# Changing a minibinder against a HIT domain-containing protein

The binder covers a patch of strands and neighbouring loops on its target, a HIT domain-containing protein. It is a helical minibinder of 73 residues. All structures and binding effects described here are calculated, not measured.

Target sequence: MLANDLCVAFFDRSPVNPGHLLIIPKAHRRDWFAMTDVERQAMAALLEEGKALLAARFQPDGYNIGLNCGAAAGQTVFHCHCHLIPRYVGDMSDPRGGVRGVIPSRQRTAISQQAKAL

Starting binder: SKKEKEFISKFESLIKKGAPVEDIFDLLMEIADDAKLAQAVKDYLKENGLLKKIGNAEDSEYIEAVFDLMLSN

The two are predicted to dock like this:
Amino acid sequence: MLANDLCVAFFDRSPVNPGHLLIIPKAHRRDWFAMTDVERQAMAALLEEGKALLAARFQPDGYNIGLNCGAAAGQTVFHCHCHLIPRYVGDMSDPRGGVRGVIPSRQRTAISQQAKAL
Amino acid sequence: SKKEKEFISKFESLIKKGAPVEDIFDLLMEIADDAKLAQAVKDYLKENGLLKKIGNAEDSEYIEAVFDLMLSN
Repeated sequence: MLANDLCVAFFDRSPVNPGHLLIIPKAHRRDWFAMTDVERQAMAALLEEGKALLAARFQPDGYNIGLNCGAAAGQTVFHCHCHLIPRYVGDMSDPRGGVRGVIPSRQRTAISQQAKAL
Repeated sequence: SKKEKEFISKFESLIKKGAPVEDIFDLLMEIADDAKLAQAVKDYLKENGLLKKIGNAEDSEYIEAVFDLMLSN
């Protein structure tokens, strides 16, 4: 477990990849937008410490960082948690897009379609 | 186990004396790296109606949410 004054980090029990970390504020905040500026700074600092720990222990080839804010975005636990997901070459056949794939069918064409809908 | 009984007793004591939710969170963080212990504590508190006695309804939801993050999401 990693911690600083305002945040803690621990390994996800259902990891996407080896070394998947969750970073949460100590105060109860529903999502990223409910956090204070100093809490967000503390989360960013713990992300750096988490990356260093993962680099030493797991040697990932890359990282995804993300939060789900609201049920429509897939949030199921309503205490803010930031995912730090280590990535490894070969962990999927085509990793291009990353977080653009949150709606898989829209990963490459979503911009023109969403522009029309807006 | 002896460790399970110790932490269950600590959580019960804080909950029964009406401790601030922050104190319950701090105690929960002491077991964050031990999934088996955290699950046993959560199960006991839930089965005995103690989770609902943590402060107000928002405090109870908060602590249960943190347990869920620690255990499986």

Each round changes binder residues in the best design so far and is compared with that design.

## Round 1: Ala32Asp + Ala65Leu + Ser72Thr

Ala32 grazes target Met1, Ala65 target Val77 and His79, and Ser72 the target's Asp12–Ser14 loop. What do larger side chains do here?

Prediction: Computed binding goes down. The variant cannot be placed reliably, so the cause is unclear.

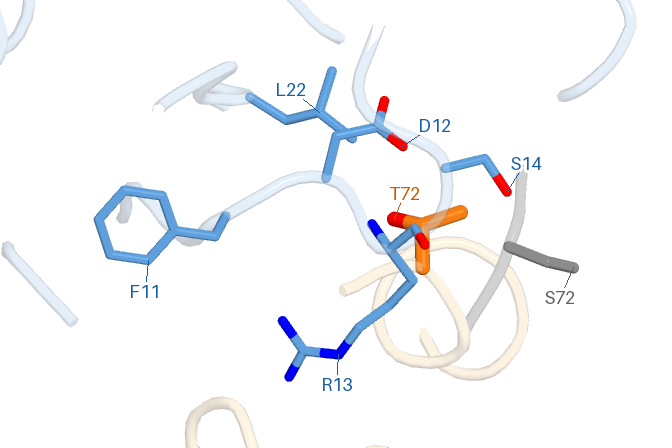
Ser72Thr overlaid on the earlier pose near target Asp12, Arg13 and Ser14, with the old side chain gray, the new orange and target residues blue. Here and below, any dashes link polar atoms that lie close in one sampled model; the discussion ignores those that don't recur across predictions.

## Round 2: Ala35Gln

Ala35, in helix 3, rests against target Arg13. How does a longer, polar residue fare?

Prediction: The change is predicted to be roughly neutral and is not kept. The pose is too uncertain to establish new contacts.

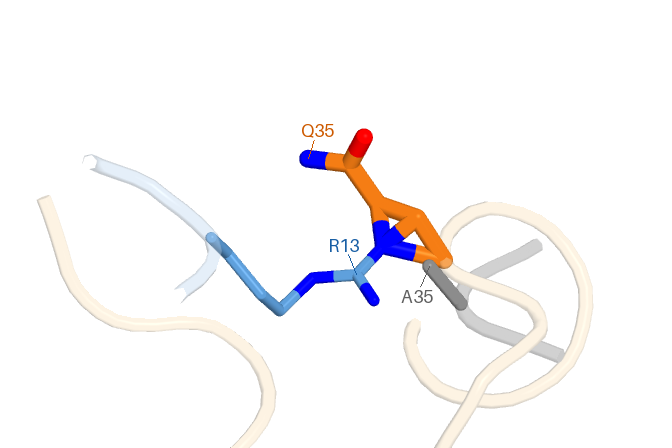
Ala35Gln beside target Arg13.

## Round 3: Tyr62Leu + Val66Tyr + Met70Phe

In helix 4, Tyr62 hydrogen-bonds to the target's Lys26 backbone and touches His28 and His79. Val66 meets target His79, and Met70 target Phe10. What does relocating aromatic bulk do?

Prediction: Predicted binding is weaker, with no dependable pose. Leucine's side chain cannot hydrogen-bond, which may contribute.

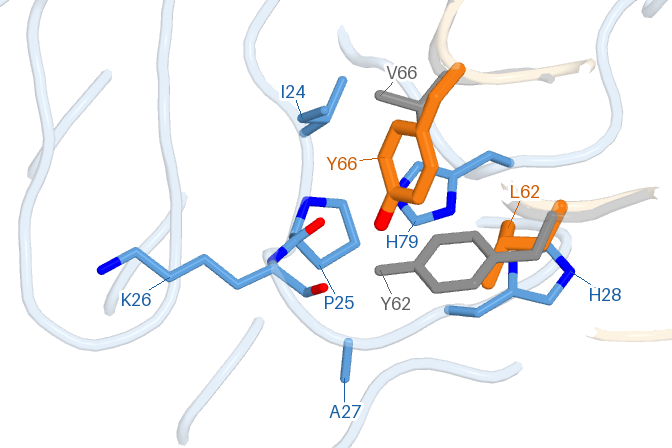
Tyr62Leu + Val66Tyr overlaid on the earlier pose near target Lys26, His28 and His79.

## Round 4: Phe25Leu + Ala32Gly + Asp33Ala

Phe25, in helix 2, lies against target Lys26. In the following loop, Ala32 brushes target Met1 and Asp33 hydrogen-bonds to its backbone. What follows from trimming all three?

Prediction: The variant is expected to be a weaker binder. Its placement is uncertain, but lost bulk and hydrogen bonding are plausible causes.

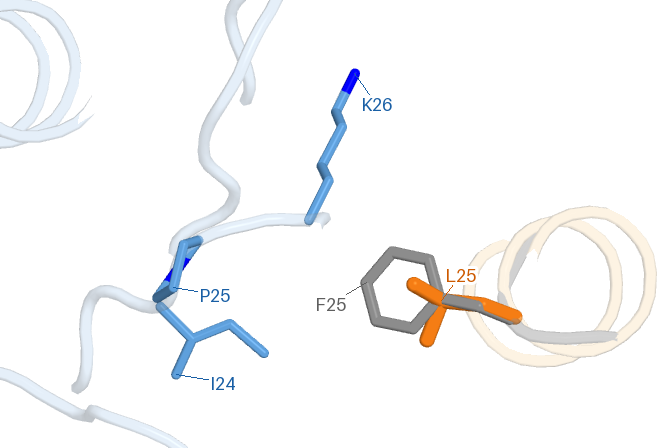
Phe25Leu overlaid on the earlier pose near target Ile24, Pro25 and Lys26.

## Round 5: Ala32Val + Ala65Asp + Leu69Ile

Both alanines make only glancing contacts, while Leu69, in helix 4, sits against target Phe10, Val77, His79 and His81. How do branching and an added acid fare?

Prediction: The set is predicted to stabilize the complex and is carried forward. Val32 meets target Met1 and Phe10, Asp65 meets target Val77, and Ile69 adds target Ile24 to leucine's contacts, although Asp33 loses its packing against target Met1. Fuller hydrophobic contact may explain the gain, but no change is isolated.

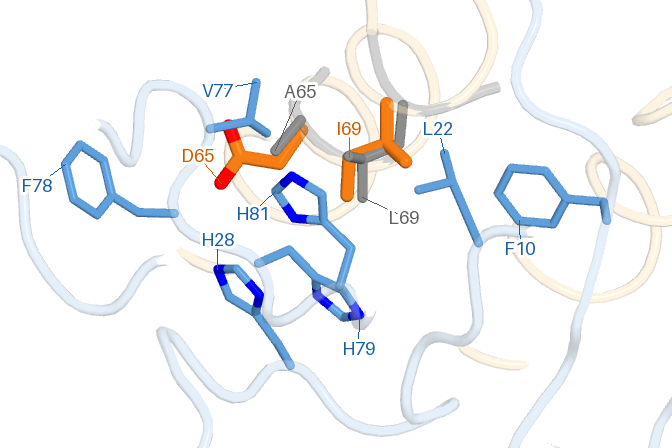
Leu69Ile + Ala65Asp among target Phe10, His28, Val77, His79 and His81.

## Round 6: Asp68Ser + Ile69Ala + Leu71Asn

Asp68 touches target Val77, Ile69 fills the patch around target Phe10, and Leu71 skims target Arg13. How does helix 4 respond to smaller or more polar residues?

Prediction: Computed binding goes down sharply, and no reliable pose emerges. Alanine probably leaves the hydrophobic patch underfilled, though the other changes may contribute.

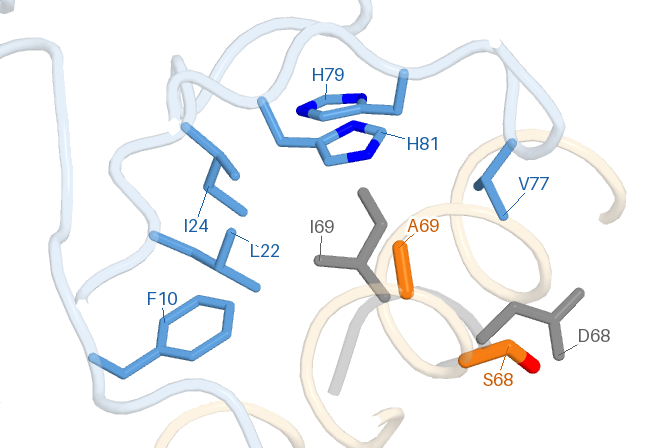
Ile69Ala + Asp68Ser overlaid on the earlier pose near target Phe10, Ile24 and Val77.

## Round 7: Asp33Leu + Asp65Ile + Ile69His

Asp33 bonds to the target's Met1 backbone, while Asp65 and Ile69 both touch target Val77. What if polar and nonpolar roles are reversed?

Prediction: The set is predicted to be strongly deleterious. The pose is unresolved, but losing a hydrogen bond and burying a polar ring could both be costly.

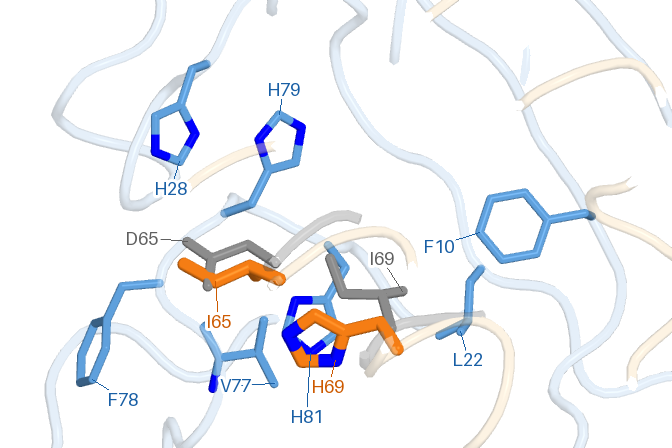
Ile69His + Asp65Ile overlaid on the earlier pose near target Phe10, His28 and Val77.

## Round 8: Leu71Arg

Leu71 has only slight contact with target Arg13. What does a positive charge do here?

Prediction: Predicted binding is much weaker. The arginines may repel each other, although there is no trustworthy pose to confirm this.

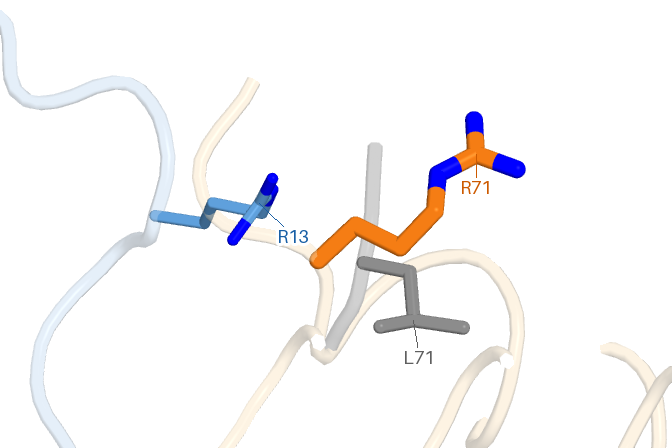
Leu71Arg overlaid on the earlier pose beside target Arg13.

## Round 9: Asp33Ser

Asp33 hydrogen-bonds to the target's Met1 backbone. How does a short hydroxyl group compare?

Prediction: The change is predicted to destabilize the complex. Placement is uncertain; serine may lack the reach or charge this site needs.

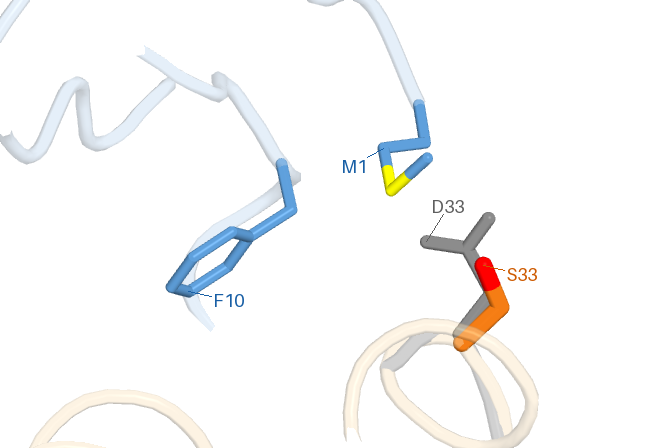
Asp33Ser near target Met1 and Phe10.

## Round 10: Asp33Asn + Asp68Lys + Leu71Tyr

These residues contact target Met1, Val77 and, faintly, Arg13, respectively. What comes of replacing two acids and adding a ring?

Prediction: Computed binding goes down, without a settled pose. Lost negative charge could matter on a surface bearing lysine and arginine.

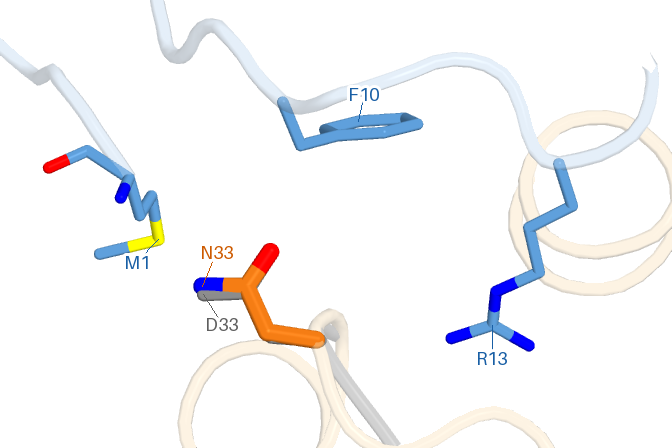
Asp33Asn near target Met1, Phe10 and Arg13.

## Round 11: Met29Tyr + Asp65Tyr + Val66Ala

Met29, in helix 2, touches target Met1 and Val8. Asp65 meets target Val77, and Val66 grazes target Ile24 and His79. How do two tyrosines and an alanine fare?

Prediction: Computed binding is about unchanged, and the set is not kept. The binder shifts: Tyr29 bonds to the target's Phe11 backbone, Tyr65 meets target His28 and His79, and Ala66 reaches target Phe10. Val32 loses its contacts and Phe25 trades target Lys26 for Met1, so gains and losses may cancel.

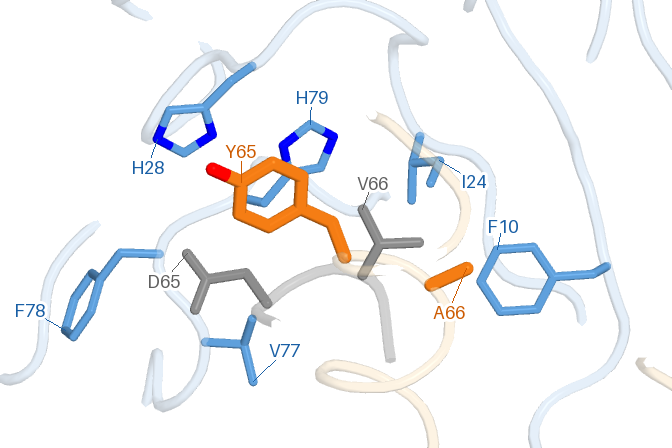
Asp65Tyr + Val66Ala near target Phe10, His28 and His79.

## Round 12: Tyr62His

Tyr62 bonds to the target's Lys26 backbone and leans on His28 and His79. What does a smaller polar ring do?

Prediction: This variant is expected to be a much stronger binder and becomes the best design so far. His62 retains the hydrogen bond and target His28 contact, exchanging target His79 for Ala27. The compact ring probably fits this loop more comfortably.

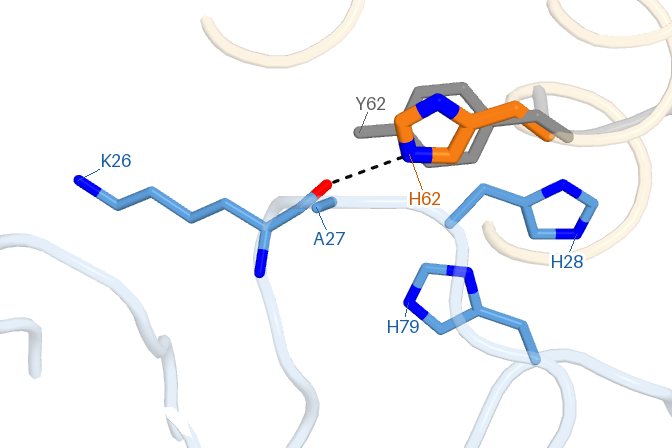
Tyr62His beside target Lys26, Ala27, His28 and His79.

## Round 13: Ile69Arg

Ile69 contacts target Phe10, Ile24, Val77, His79 and His81. How does a long, charged residue compare?

Prediction: The change is predicted to destabilize the complex severely. No firm pose results, but burying a charge among these side chains is probably expensive.

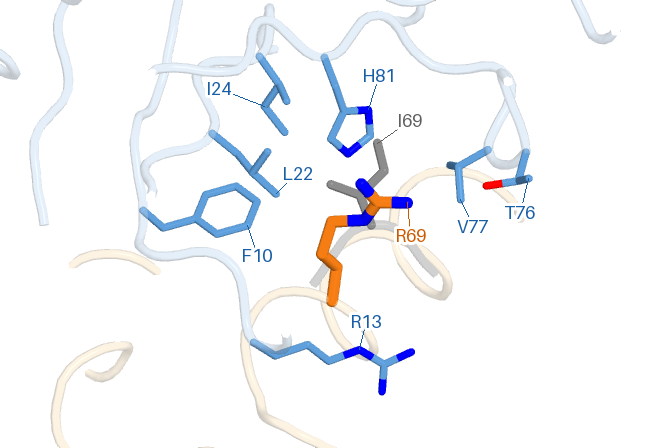
Ile69Arg near target Phe10, Ile24, Val77 and His81.

## Round 14: Ala35His + Lys42Tyr + Met70Ile

Ala35 touches target Arg13 and Met70 target Phe10, while Lys42, in helix 3, has no lasting target contact. What do two rings and a branched residue bring?

Prediction: Computed binding goes up, and all three are carried forward. His35 and Ile70 keep the old contacts, and Tyr42 still makes none consistently. His35 and Asp33 both gain hydrogen bonds to the target's Phe11 backbone; Asp33 also bonds to the target's Met1 backbone and touches Phe10. This network may underlie the joint gain.

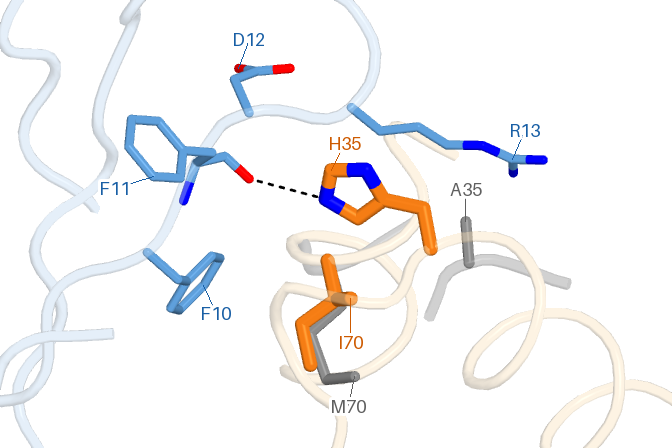
Ala35His + Met70Ile beside target Phe10, Phe11 and Arg13.

## Round 15: His62Asn + Ile69Leu + Ile70Ser

His62 bonds to the target's Lys26 backbone, and both isoleucines rest on target Phe10. What is the effect of an amide, an isomer and a hydroxyl?

Prediction: Predicted binding is far weaker. The new residues keep their target partners, and Asn62 adds a bond to the target's His28 backbone. However, Phe25 loses target Val8 and Ile24, and Asp33 its bond to target Met1. Serine may also cover target Phe10 poorly.

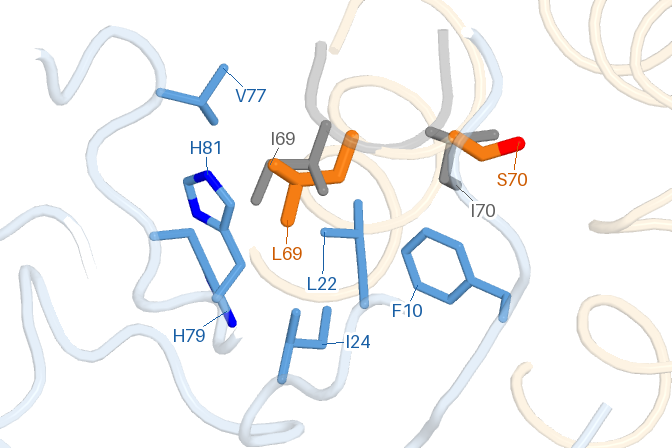
Ile69Leu + Ile70Ser near target Phe10, Ile24 and Val77.

## Round 16: His35Gln + Glu61Asp + Leu71Ile

His35 bonds to the target's Phe11 backbone, Glu61 in helix 4 skims target His28, and Leu71's backbone bonds to target Arg13. How do these modest swaps fare?

Prediction: The set is predicted to be deleterious. Asp61 and Ile71 preserve their contacts, but Gln35 and Asp33 both lack the bond to target Phe11, and Ser72 loses one to target Asp12. The thinner network is a likely cause.

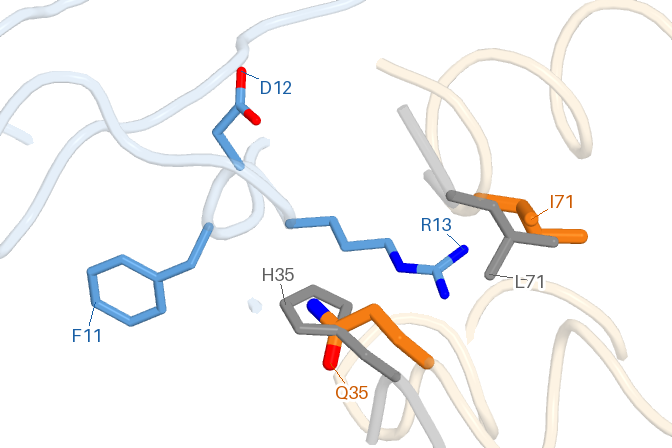
His35Gln + Leu71Ile beside target Phe11, Asp12 and Arg13.

## Round 17: Phe25Gln + His35Tyr + Leu71Tyr

Phe25 covers target Val8, Ile24 and Lys26, while His35 and Leu71 hydrogen-bond to target Phe11 and Arg13, respectively. What does redistributing the rings do?

Prediction: The variant is expected to be a far weaker binder. Gln25 only grazes the target, and neither tyrosine keeps its predecessor's hydrogen bond. Losses in both packing and polar contact probably add up.

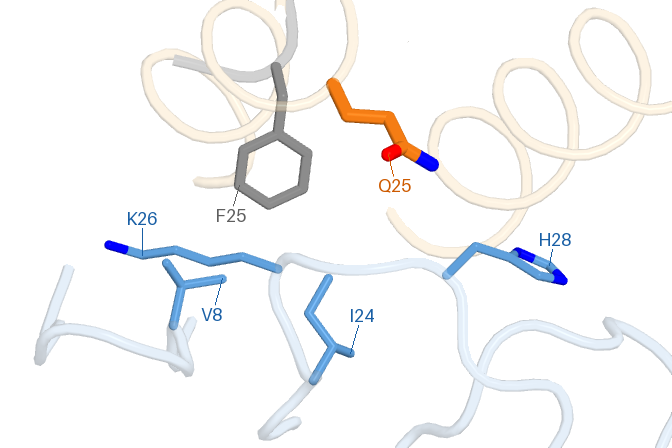
Phe25Gln near target Val8, Ile24, Lys26 and His28.

## Round 18: Asp33Trp + Ile70Asp + Ser72Gln

Asp33 bonds to the target's Met1 and Phe11 backbones, Ile70 covers target Phe10, and Ser72 bonds to target Asp12 and Ser14. How do added bulk and a relocated acid fare?

Prediction: Computed binding goes down steeply. Trp33 merely rests on target Met1, Asp70 scarcely reaches target Phe10, and Gln72 has no stable contact. Phe25 also loses its packing. The larger residues probably cannot reproduce the close hydrogen bonds.

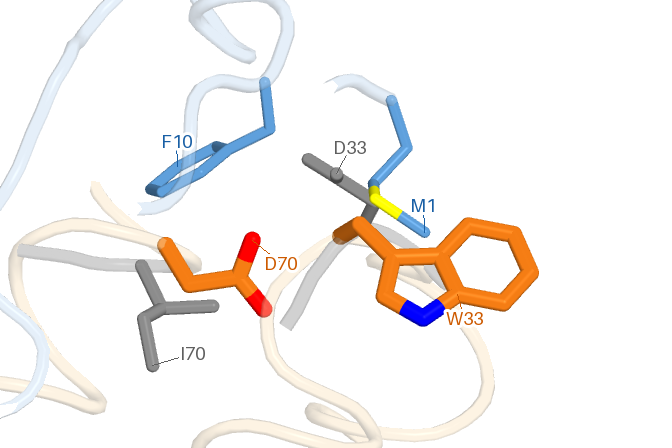
Asp33Trp + Ile70Asp near target Met1 and Phe10, with the old binder overlaid on the new pose.

## Round 19: Asp33Leu + Asp65Asn + Ile69Val

Asp33 bonds to the target backbone, Asp65 now bonds to target His28, and Ile69 fills the hydrophobic patch. What comes of removing two charges and shortening isoleucine?

Prediction: The set is predicted to destabilize the complex greatly. Leu33 and Asn65 lack those hydrogen bonds, and Val69 no longer reaches target Ile24 or His79. Each loss may contribute.

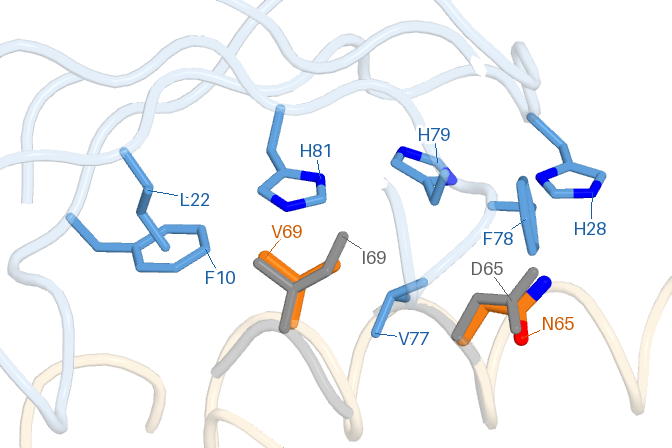
Ile69Val + Asp65Asn near target Phe10, His28, Val77 and His79.

## What this target wants

The best design overall comes from round 14 and combines Ala32Val, Ala35His, Lys42Tyr, Tyr62His, Ala65Asp, Leu69Ile and Met70Ile. Its modelled interface is confident, and its predicted binding is far stronger than the starting design's.

Final binder: SKKEKEFISKFESLIKKGAPVEDIFDLLMEIVDDHKLAQAVYDYLKENGLLKKIGNAEDSEHIEDVFDIILSN

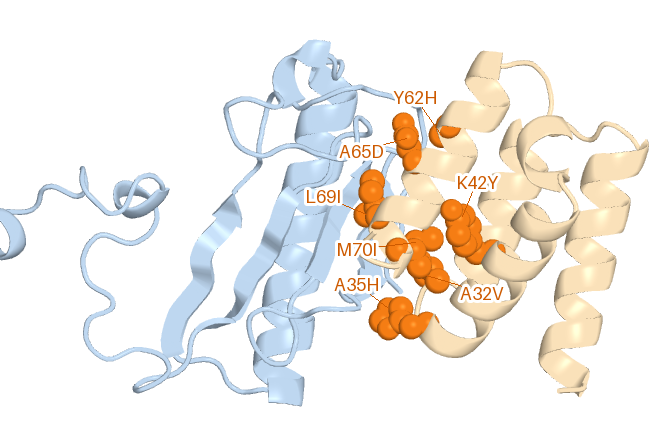
The final complex, with the target pale blue, the binder pale orange and side chains that differ from the start as orange spheres.

The predictions favor a hydrophobic centre: binder Ile69, supported by Phe25, Met29, Val32, Val66 and Ile70, over target Val8, Phe10, Ile24 and Val77.

Around it, they favor compact hydrogen-bonding residues: binder His62 at the target's Lys26 backbone, Asp33 and His35 at its Phe11 backbone, Asp65 at its His28, and Ser72 at its Asp12 and Ser14. His62 has the clearest support, since the other retained changes arrive in groups.

Single changes argue against arginine at binder positions 69 and 71 and serine at 33. More tentatively, combined changes disfavor shrinking Ile69, making positions 25 or 70 polar, or giving up the hydrogen bonds to the target's backbone.